User: The target is the archaeal ParE toxin of the parDE type II toxin-antitoxin system.

Target sequence: MAYGLEFSEEAVIQLERIDKTTTKRILKKIESVMSDPQNFFKRLSGRPEYKLRVGAYRIIADIDDSEKKVFIRTVGNRKNIYGKL

Starting nanobody, numbered sequentially along the chain: QVQLQESGGGLVQAGGSLRLSCAASGNIDDLLLMGWYRQAPGKEREFVAAILSDKYTMYADSVKGRFTISRDNAKNTVYLQMNSLKPEDTAVYYCASIEHGYWGQGTQVTVSS

This is the structural model for those sequences.
Amino acid sequence: MAYGLEFSEEAVIQLERIDKTTTKRILKKIESVMSDPQNFFKRLSGRPEYKLRVGAYRIIADIDDSEKKVFIRTVGNRKNIYGKL
Amino acid sequence: QVQLQESGGGLVQAGGSLRLSCAASGNIDDLLLMGWYRQAPGKEREFVAAILSDKYTMYADSVKGRFTISRDNAKNTVYLQMNSLKPEDTAVYYCASIEHGYWGQGTQVTVSS
Repeated sequence: MAYGLEFSEEAVIQLERIDKTTTKRILKKIESVMSDPQNFFKRLSGRPEYKLRVGAYRIIADIDDSEKKVFIRTVGNRKNIYGKL
Repeated sequence: QVQLQESGGGLVQAGGSLRLSCAASGNIDDLLLMGWYRQAPGKEREFVAAILSDKYTMYADSVKGRFTISRDNAKNTVYLQMNSLKPEDTAVYYCASIEHGYWGQGTQVTVSS
């Protein structure tokens, strides 16, 4: 059963600022992993959040297995993403 | 090129409901993340709701539980069902293709107390 998916307001704003080709790749990847997000998102070391890599970009999320929900917190370039956490 | 045309705005009393529609035309196969934004006089545009494909929905906290976004790919139309409307929901509502930055011209929603 696929997980539910929600985005933070900040993540939506961040997606607005990324070029359309990259944004499309990010969105397609996120959608493709919702049936089994734990196999694709990797837990951040020393933190409760998870990351998904798409090229130079990282998608930071909370995953709630009991509610079957993925909550996208931030989307950003790998050079900048950890400062935004 | 994509054109977005909103409809369904109007005047409604507090507690009432409206359904906004956004018809998309042009090269629409490339529209993944569609959504609604709103702008009240003297305020910045703010995110309201979005839908990825026809399945995953996203909402601003201020509208969760009251608004529902949906998408009919056969009609190339995105809907915003707005229930339990409040005066603070008064704004011009814009349909958008979020990843492309395409915007409609807006439809006015006015909620009277």

Advisor: All structures and binding effects here are computed predictions, with no measurements behind them.

User: The binder's Glu99 and His100, in CDR3, rest against target Thr23 and Lys20 respectively. If p.Glu99Asp + p.His100Ser were built, would it be predicted to beat the starting design?

Advisor: Most likely, yes, so it becomes the reference, the best design so far. Asp99 forms a salt bridge with target Lys24, and Ser100 hydrogen-bonds to the same lysine. Binder Asp30 adds a backbone hydrogen bond to Lys24 and a salt bridge to Lys28. Short polar side chains seem to suit this positive patch, though neither swap can be credited alone.

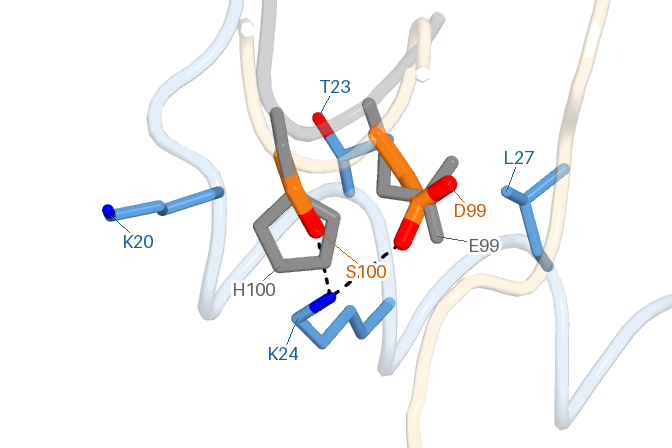
The p.Glu99Asp + p.His100Ser swaps (old side chains gray, new orange) near target Lys20, Thr23 and Lys24 (blue). Dashes in these pictures mark polar contacts in a single prediction; some don't hold up in repeat predictions, and the text doesn't count them.

User: Binder Leu52, in CDR2, touches target Leu27 and Glu31, while Asp99 pairs with Lys24. Would p.Leu52Phe + p.Asp99Tyr be expected to raise or lower binding?

Advisor: It is predicted to lower it sharply. No reliable bound arrangement emerges, so contacts cannot explain the result. Added bulk or the lost charge could be responsible.

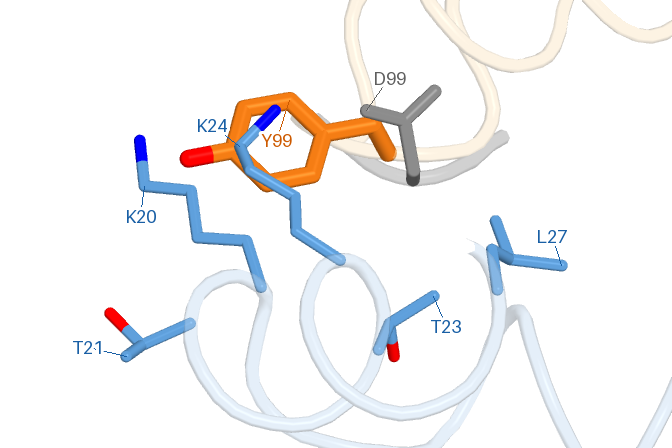
The p.Asp99Tyr swap, overlaid on the reference pose, near target Thr23, Lys24 and Leu27.

User: Met58 in CDR2 lies against target Phe7. After p.Met58Ser, is the binder predicted to hold on more or less avidly?

Advisor: Much more avidly, the predictions suggest, and this mutant becomes the reference. Ser58 still touches Phe7 and now hydrogen-bonds to its backbone. Binder Tyr56 gains target Gly4, while Leu52 leaves Glu31. A small hydroxyl-bearing side chain probably fits this target strand better than a long, flexible methionine.

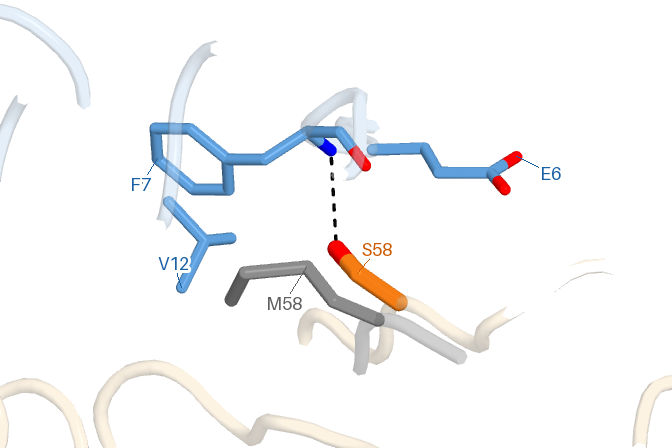
The p.Met58Ser swap near target Glu6, Phe7 and Val12.

User: Ile98 in CDR3 contacts target Val12 and Glu16. Does p.Ile98Thr tend to improve or spoil predicted binding?

Advisor: It is predicted to spoil it badly. Thr98 keeps Glu16 but loses Val12, and binder Ser100 loses its bond to Lys24. The larger, nonpolar isoleucine may help hold the loop in position.

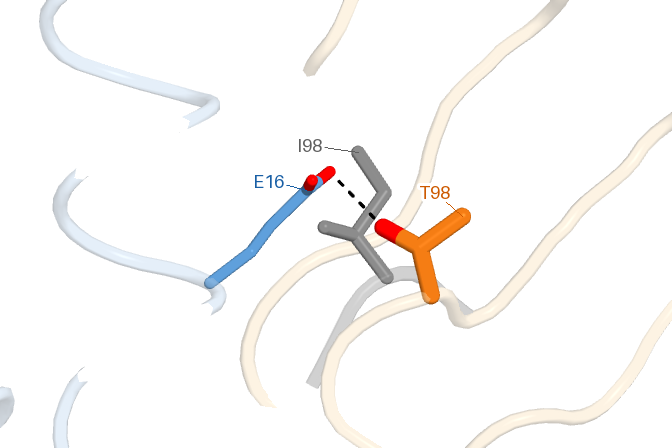
The p.Ile98Thr swap near target Glu16, with the earlier binder overlaid on the new pose.

User: Ile28 in CDR1 has no lasting contact with the target. Should I expect p.Ile28Thr to leave binding intact or change it?

Advisor: Expect it to stay about the same. Thr28 makes no lasting contact either, which probably explains the tolerance. The reference keeps Ile28.

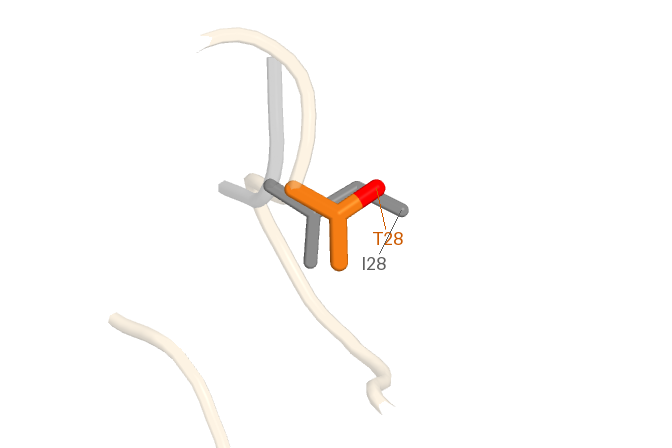
The p.Ile28Thr swap, with no target residue close enough to show.

User: Binder Asp99 touches target Leu27 and pairs with Lys24, which Ser100 also bonds to. Evaluate p.Asp99Gln + p.Ser100Tyr: is it predicted to be better, worse or equivalent?

Advisor: A far worse binder, by prediction. Gln99 lies against Thr23 and Leu27, and Tyr100 against Lys20. Both let go of Lys24, as do binder Leu32 and the backbone of Asp30. Dismantling the network around that lysine is the likely cost.

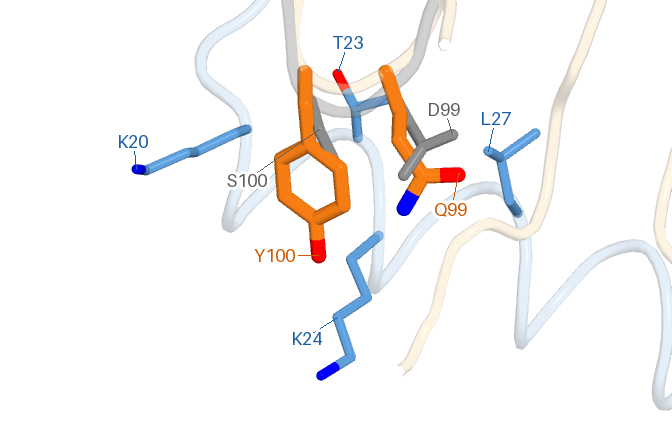
The p.Asp99Gln + p.Ser100Tyr swaps near target Lys20, Thr23, Lys24 and Leu27.

User: Leu32 in CDR1 nestles against target Lys24, Leu27 and Lys28, and binder Leu52 now meets Phe7 and Leu27. Would p.Leu32Tyr + p.Leu52Phe beat the reference?

Advisor: Probably not; it is predicted to fall far short. Tyr32 hydrogen-bonds to Lys28 but gives up Lys24 and Leu27, while Phe52 adds Leu5 and Glu31. Binder Asp30 loses both salt bridges, and Tyr56 loses Glu31. The rings may gain their contacts by displacing useful neighbors.

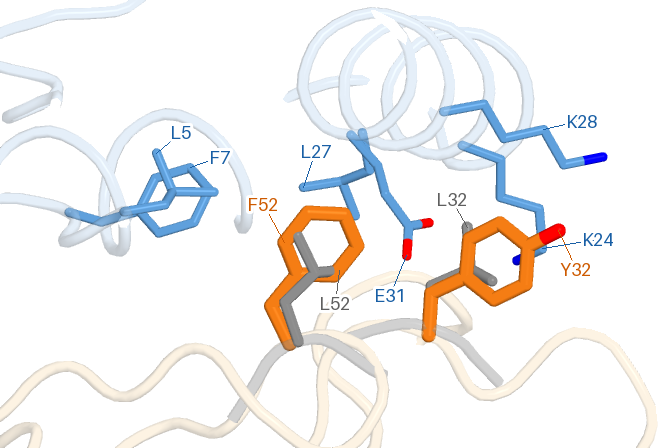
The p.Leu32Tyr + p.Leu52Phe swaps near target Leu5, Phe7, Leu27, Lys28 and Glu31.

User: Asp30 in CDR1 forms salt bridges with target Lys24 and Lys28, which Leu32 also touches. Would p.Asp30Gln + p.Leu32Gln be expected to raise or lower binding?

Advisor: Lower it, the predictions suggest. Gln30 only grazes Lys24, and Gln32 keeps Lys24 and Leu27 but loses Lys28. Neutral amides cannot form salt bridges, and glutamine is less hydrophobic than leucine, so either swap may contribute.

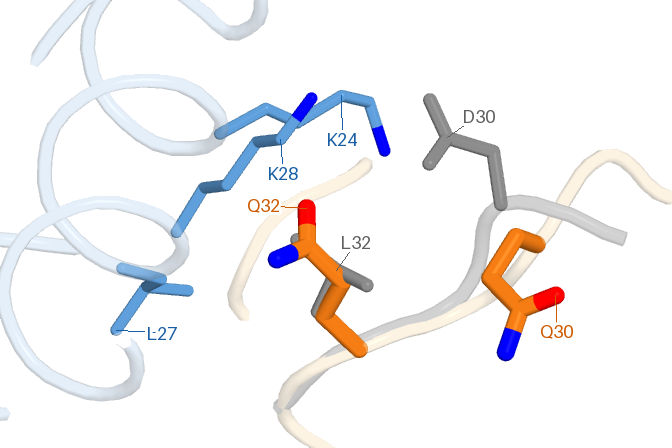
The p.Asp30Gln + p.Leu32Gln swaps near target Lys24, Leu27 and Lys28.

User: Tyr56 in CDR2 covers target Gly4, Leu5, Glu31 and Met34, while Leu32 sits on the helix around Leu27. After p.Leu32Asp + p.Tyr56Met, is predicted binding more or less avid?

Advisor: Much less avid, as modelled. The prediction gives no dependable placement of the binder, so there are no new contacts to interpret and no way to divide the blame.

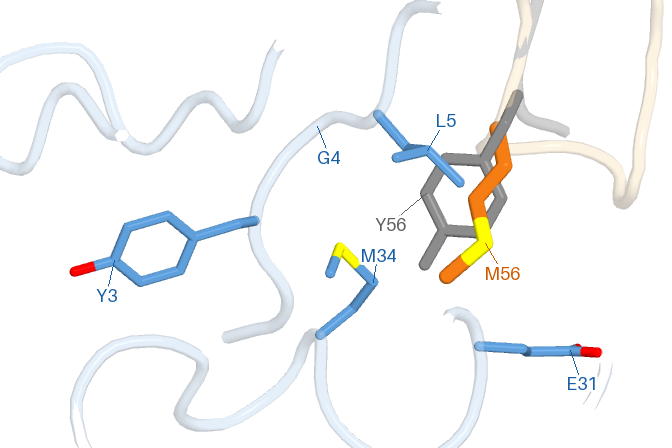
The p.Tyr56Met swap near target Gly4, Leu5, Glu31 and Met34.

User: Does p.Tyr56Ser, replacing the ring that spans those same target residues, tend to improve or spoil predicted binding?

Advisor: It is expected to spoil it severely. Ser56 hydrogen-bonds to the Leu5 backbone but loses Gly4, Glu31 and Met34. Binder Asp54 also ends up near Glu31, a like charge. One hydrogen bond apparently cannot replace the ring's broad coverage.

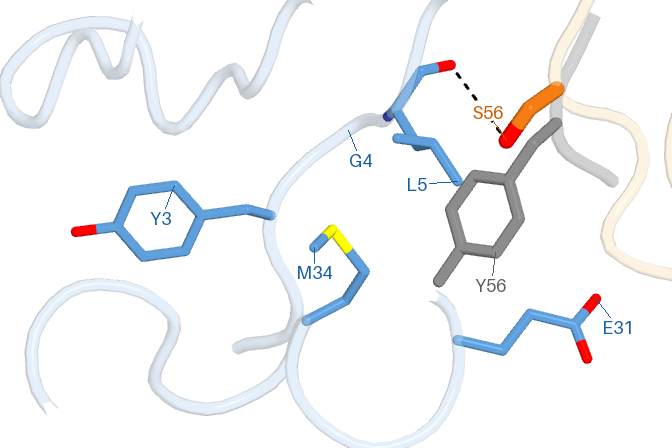
The p.Tyr56Ser swap near target Gly4, Leu5, Glu31 and Met34.

User: Should I expect p.Leu32Asp alone, at the leucine touching target Lys24, Leu27 and Lys28, to leave binding intact or change it?

Advisor: Expect a large change for the worse. Asp32 merely brushes Lys28, and binder Asp30 loses its salt bridge there. Despite the nearby positive charges, this position seems to need a nonpolar side chain against Leu27 and the lysines' hydrocarbon stems.

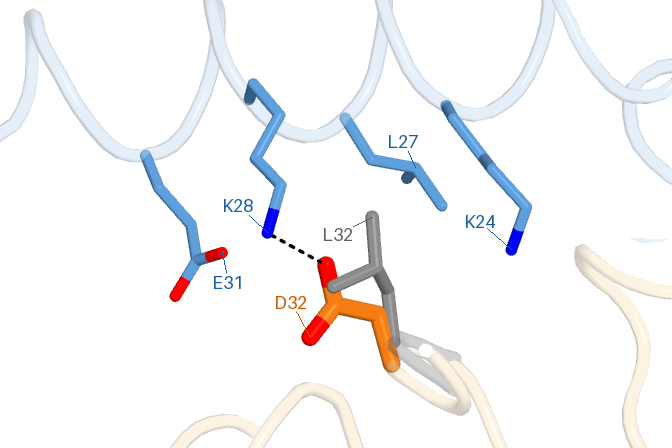
The p.Leu32Asp swap near target Lys24, Leu27, Lys28 and Glu31.

User: Binder Tyr56 spans the target's strand and helix, and Ser58 bonds to the Phe7 backbone. Evaluate p.Tyr56Val + p.Ser58Arg: better, worse or equivalent?

Advisor: Predicted to be far worse. No trustworthy pose is found, so any reason is a guess. Valine covers less than tyrosine, and arginine may be too long for serine's spot.

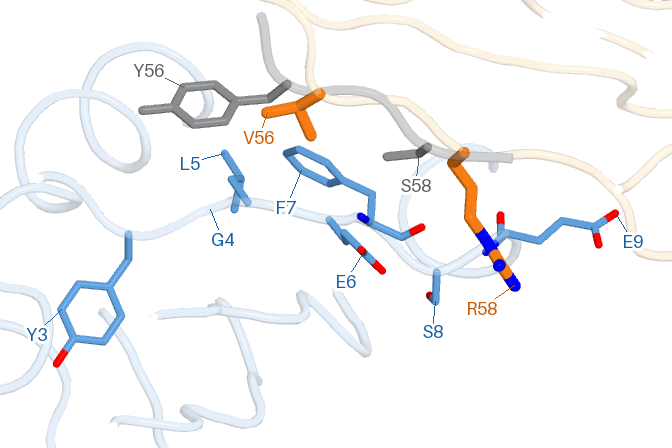
The p.Tyr56Val + p.Ser58Arg swaps near target Gly4, Leu5, Glu6 and Phe7.

User: Binder Asp30 pairs with both lysines, and Tyr56 reaches from target Gly4 and Leu5 to Glu31 and Met34. Would p.Asp30Gln + p.Tyr56Ile beat the reference?

Advisor: Probably not; it is predicted to trail by a wide margin. Gln30 retains only the backbone bond to Lys24. Ile56 touches Leu5, Phe7 and Glu31 but loses Gly4 and Met34. Binder Thr57 gains a backbone bond with Leu5, while Ser53 loses its bond to Glu31 and Leu52 leaves Phe7. Losing both the charge and the ring plausibly outweighs the gains.

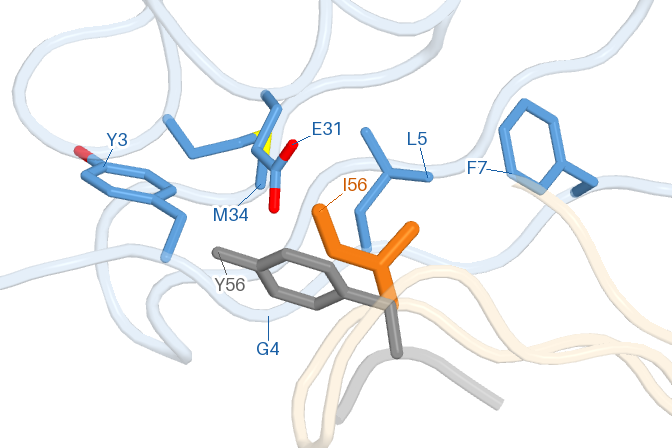
The p.Tyr56Ile swap near target Leu5, Phe7, Glu31 and Met34.

User: Leu33 in CDR1 touches target Leu27, and Asp99 meets Leu27 and pairs with Lys24. Would p.Leu33Tyr + p.Asp99Gly be expected to raise or lower binding?

Advisor: It is expected to lower it greatly. Tyr33 adds Phe7 and Leu15, but Gly99 makes only glancing contacts and no salt bridge. Binder Asp30 loses several lysine contacts, which Asp29 partly takes over. The disturbed lysine network may be the cause, though the tyrosine's own effect is unknown.

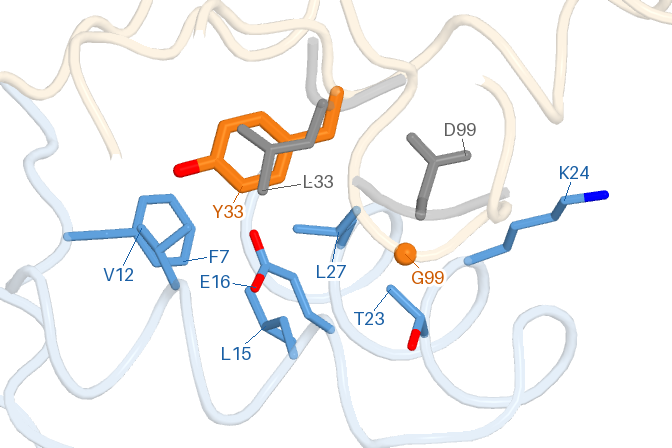
The p.Leu33Tyr + p.Asp99Gly swaps near target Phe7, Leu15, Lys24 and Leu27.

User: After p.Asp30Glu, which lengthens the side chain bridging target Lys24 and Lys28, is predicted binding more or less avid?

Advisor: Apparently neither; predicted binding is about unchanged. Glu30 keeps the backbone bond to Lys24 and the salt bridge to Lys28, though not the bridge to Lys24. Retaining the negative charge may be enough. Asp30 stays in the reference.

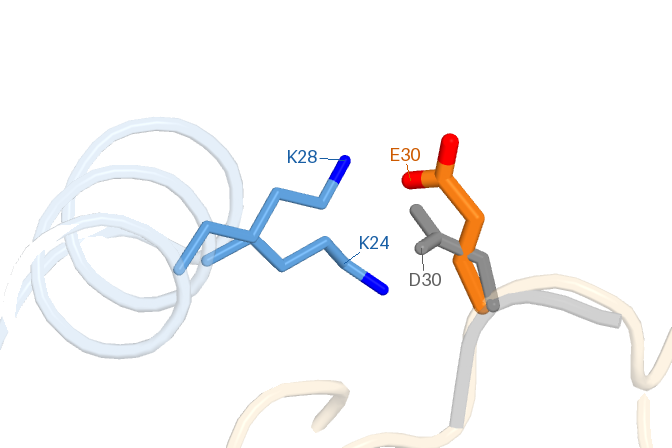
The p.Asp30Glu swap near target Lys24 and Lys28.

User: Binder Leu33 contacts only target Leu27, and Thr57 in CDR2 skims Leu5 and Glu6. Does p.Leu33Phe + p.Thr57Pro tend to improve or spoil predicted binding?

Advisor: It is predicted to improve it, and both swaps enter the reference. Phe33 reaches Phe7, Val12, Leu15 and Leu27, while Pro57 stays at the margin. Filling that hydrophobic patch is a plausible reason, but proline could also help by stiffening the backbone, and the two are not separated.

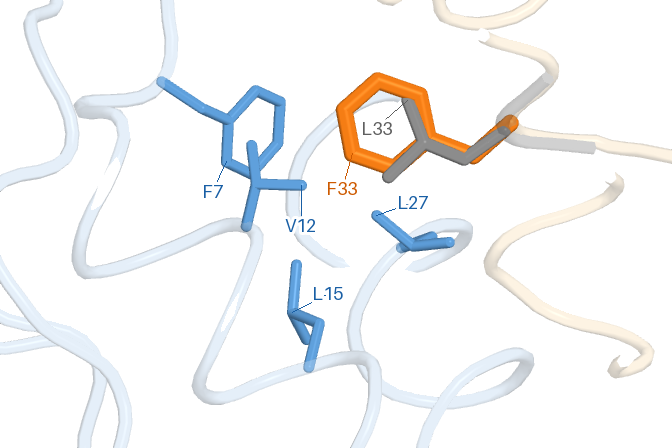
The p.Leu33Phe swap near target Phe7, Val12, Leu15 and Leu27.

User: Binder Tyr56 now touches target Gly4, Leu5 and Glu31, and Ser100 bonds to Lys24. Should I expect p.Tyr56Phe + p.Ser100Ile to leave binding intact or change it?

Advisor: Expect a change for the worse. Phe56 keeps those contacts and adds Met34, while Ile100 rests on Lys20 and cannot make serine's hydrogen bond. That lost bond is the more visible suspect, though tyrosine's hydroxyl may matter too.

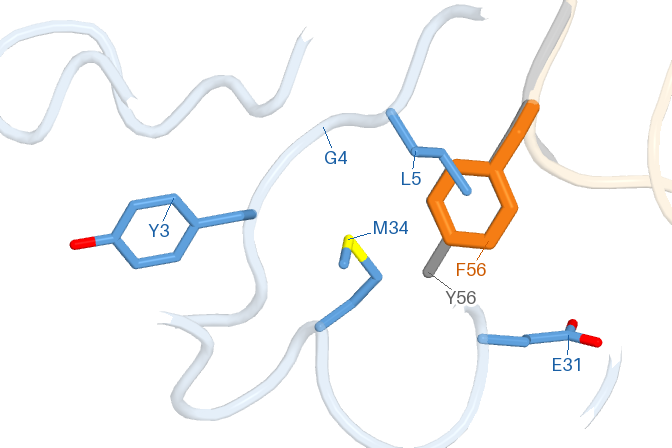
The p.Tyr56Phe swap near target Gly4, Leu5, Glu31 and Met34.

User: Binder Leu52 sits against target Phe7 and Leu27. Evaluate p.Leu52Val: better, worse or equivalent?

Advisor: A worse binder, in the prediction. Val52 touches the same residues, but the pose shifts. Binder Asp30 and Leu32 pick up contacts with Lys20, and Asp30 loses its backbone bond to Lys24 and its bridge to Lys28. Leucine's length may keep the binder properly seated.

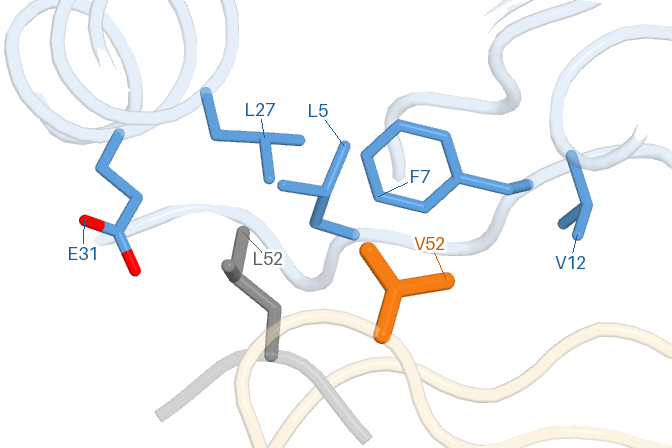
The p.Leu52Val swap near target Phe7, Leu27 and Glu31.

User: Lys55 in CDR2 only grazes target Glu31. Would p.Lys55Arg beat the reference?

Advisor: Probably not; they are predicted to be about even. Arg55 brushes Ala2 instead, so this looks like a peripheral position where either positive residue serves. Lys55 stays.

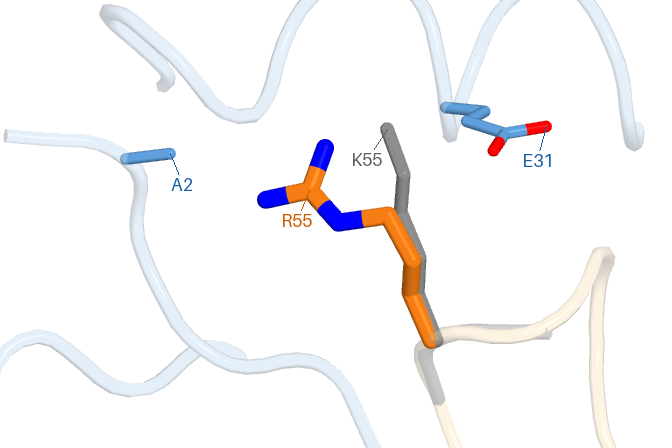
The p.Lys55Arg swap near target Ala2 and Glu31.

User: Which design comes out best, and what does this target want?

Advisor: The best carries p.Leu33Phe + p.Thr57Pro + p.Met58Ser + p.Glu99Asp + p.His100Ser. It has a confidently modelled interface and is predicted to bind far better than the start.

Its sequence: QVQLQESGGGLVQAGGSLRLSCAASGNIDDLLFMGWYRQAPGKEREFVAAILSDKYPSYADSVKGRFTISRDNAKNTVYLQMNSLKPEDTAVYYCASIDSGYWGQGTQVTVSS

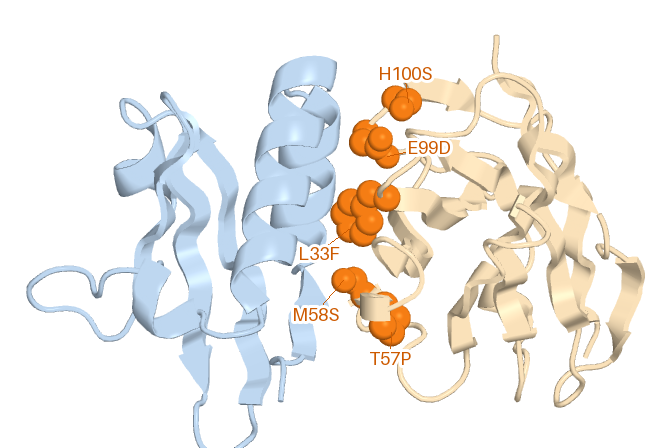
The final complex, with the target pale blue, the binder pale orange and the side chains that differ from the start as orange spheres.

The predictions favor acidic and small polar groups around target Lys24 and Lys28: Asp or Glu at binder position 30, with Asp99 and Ser100. Beside them, they favor a hydrophobic center, with binder Leu32, Phe33 and Leu52 all meeting target Leu27, and Phe33 extending to Phe7, Val12 and Leu15.

Along the target's strand, they favor a ring at binder position 56 and a small serine at 58 that bonds to the Phe7 backbone. Ile98 is preferred to threonine, although its only steady contact in the final model is a backbone bond to target Lys20. Binder Tyr37, Phe47, Ser53 and Lys64 also contact the target but are untested, while positions 28 and 55 tolerate the swaps tried.

The predictions argue against putting aspartate at 32, shortening Leu52 or shrinking Tyr56 to serine. Combinations that remove the charge at 30 or 99, or put rings at 32 or 52, also fare poorly. Extra contacts appear to be of little use when they cost the binder its hold on the two lysines.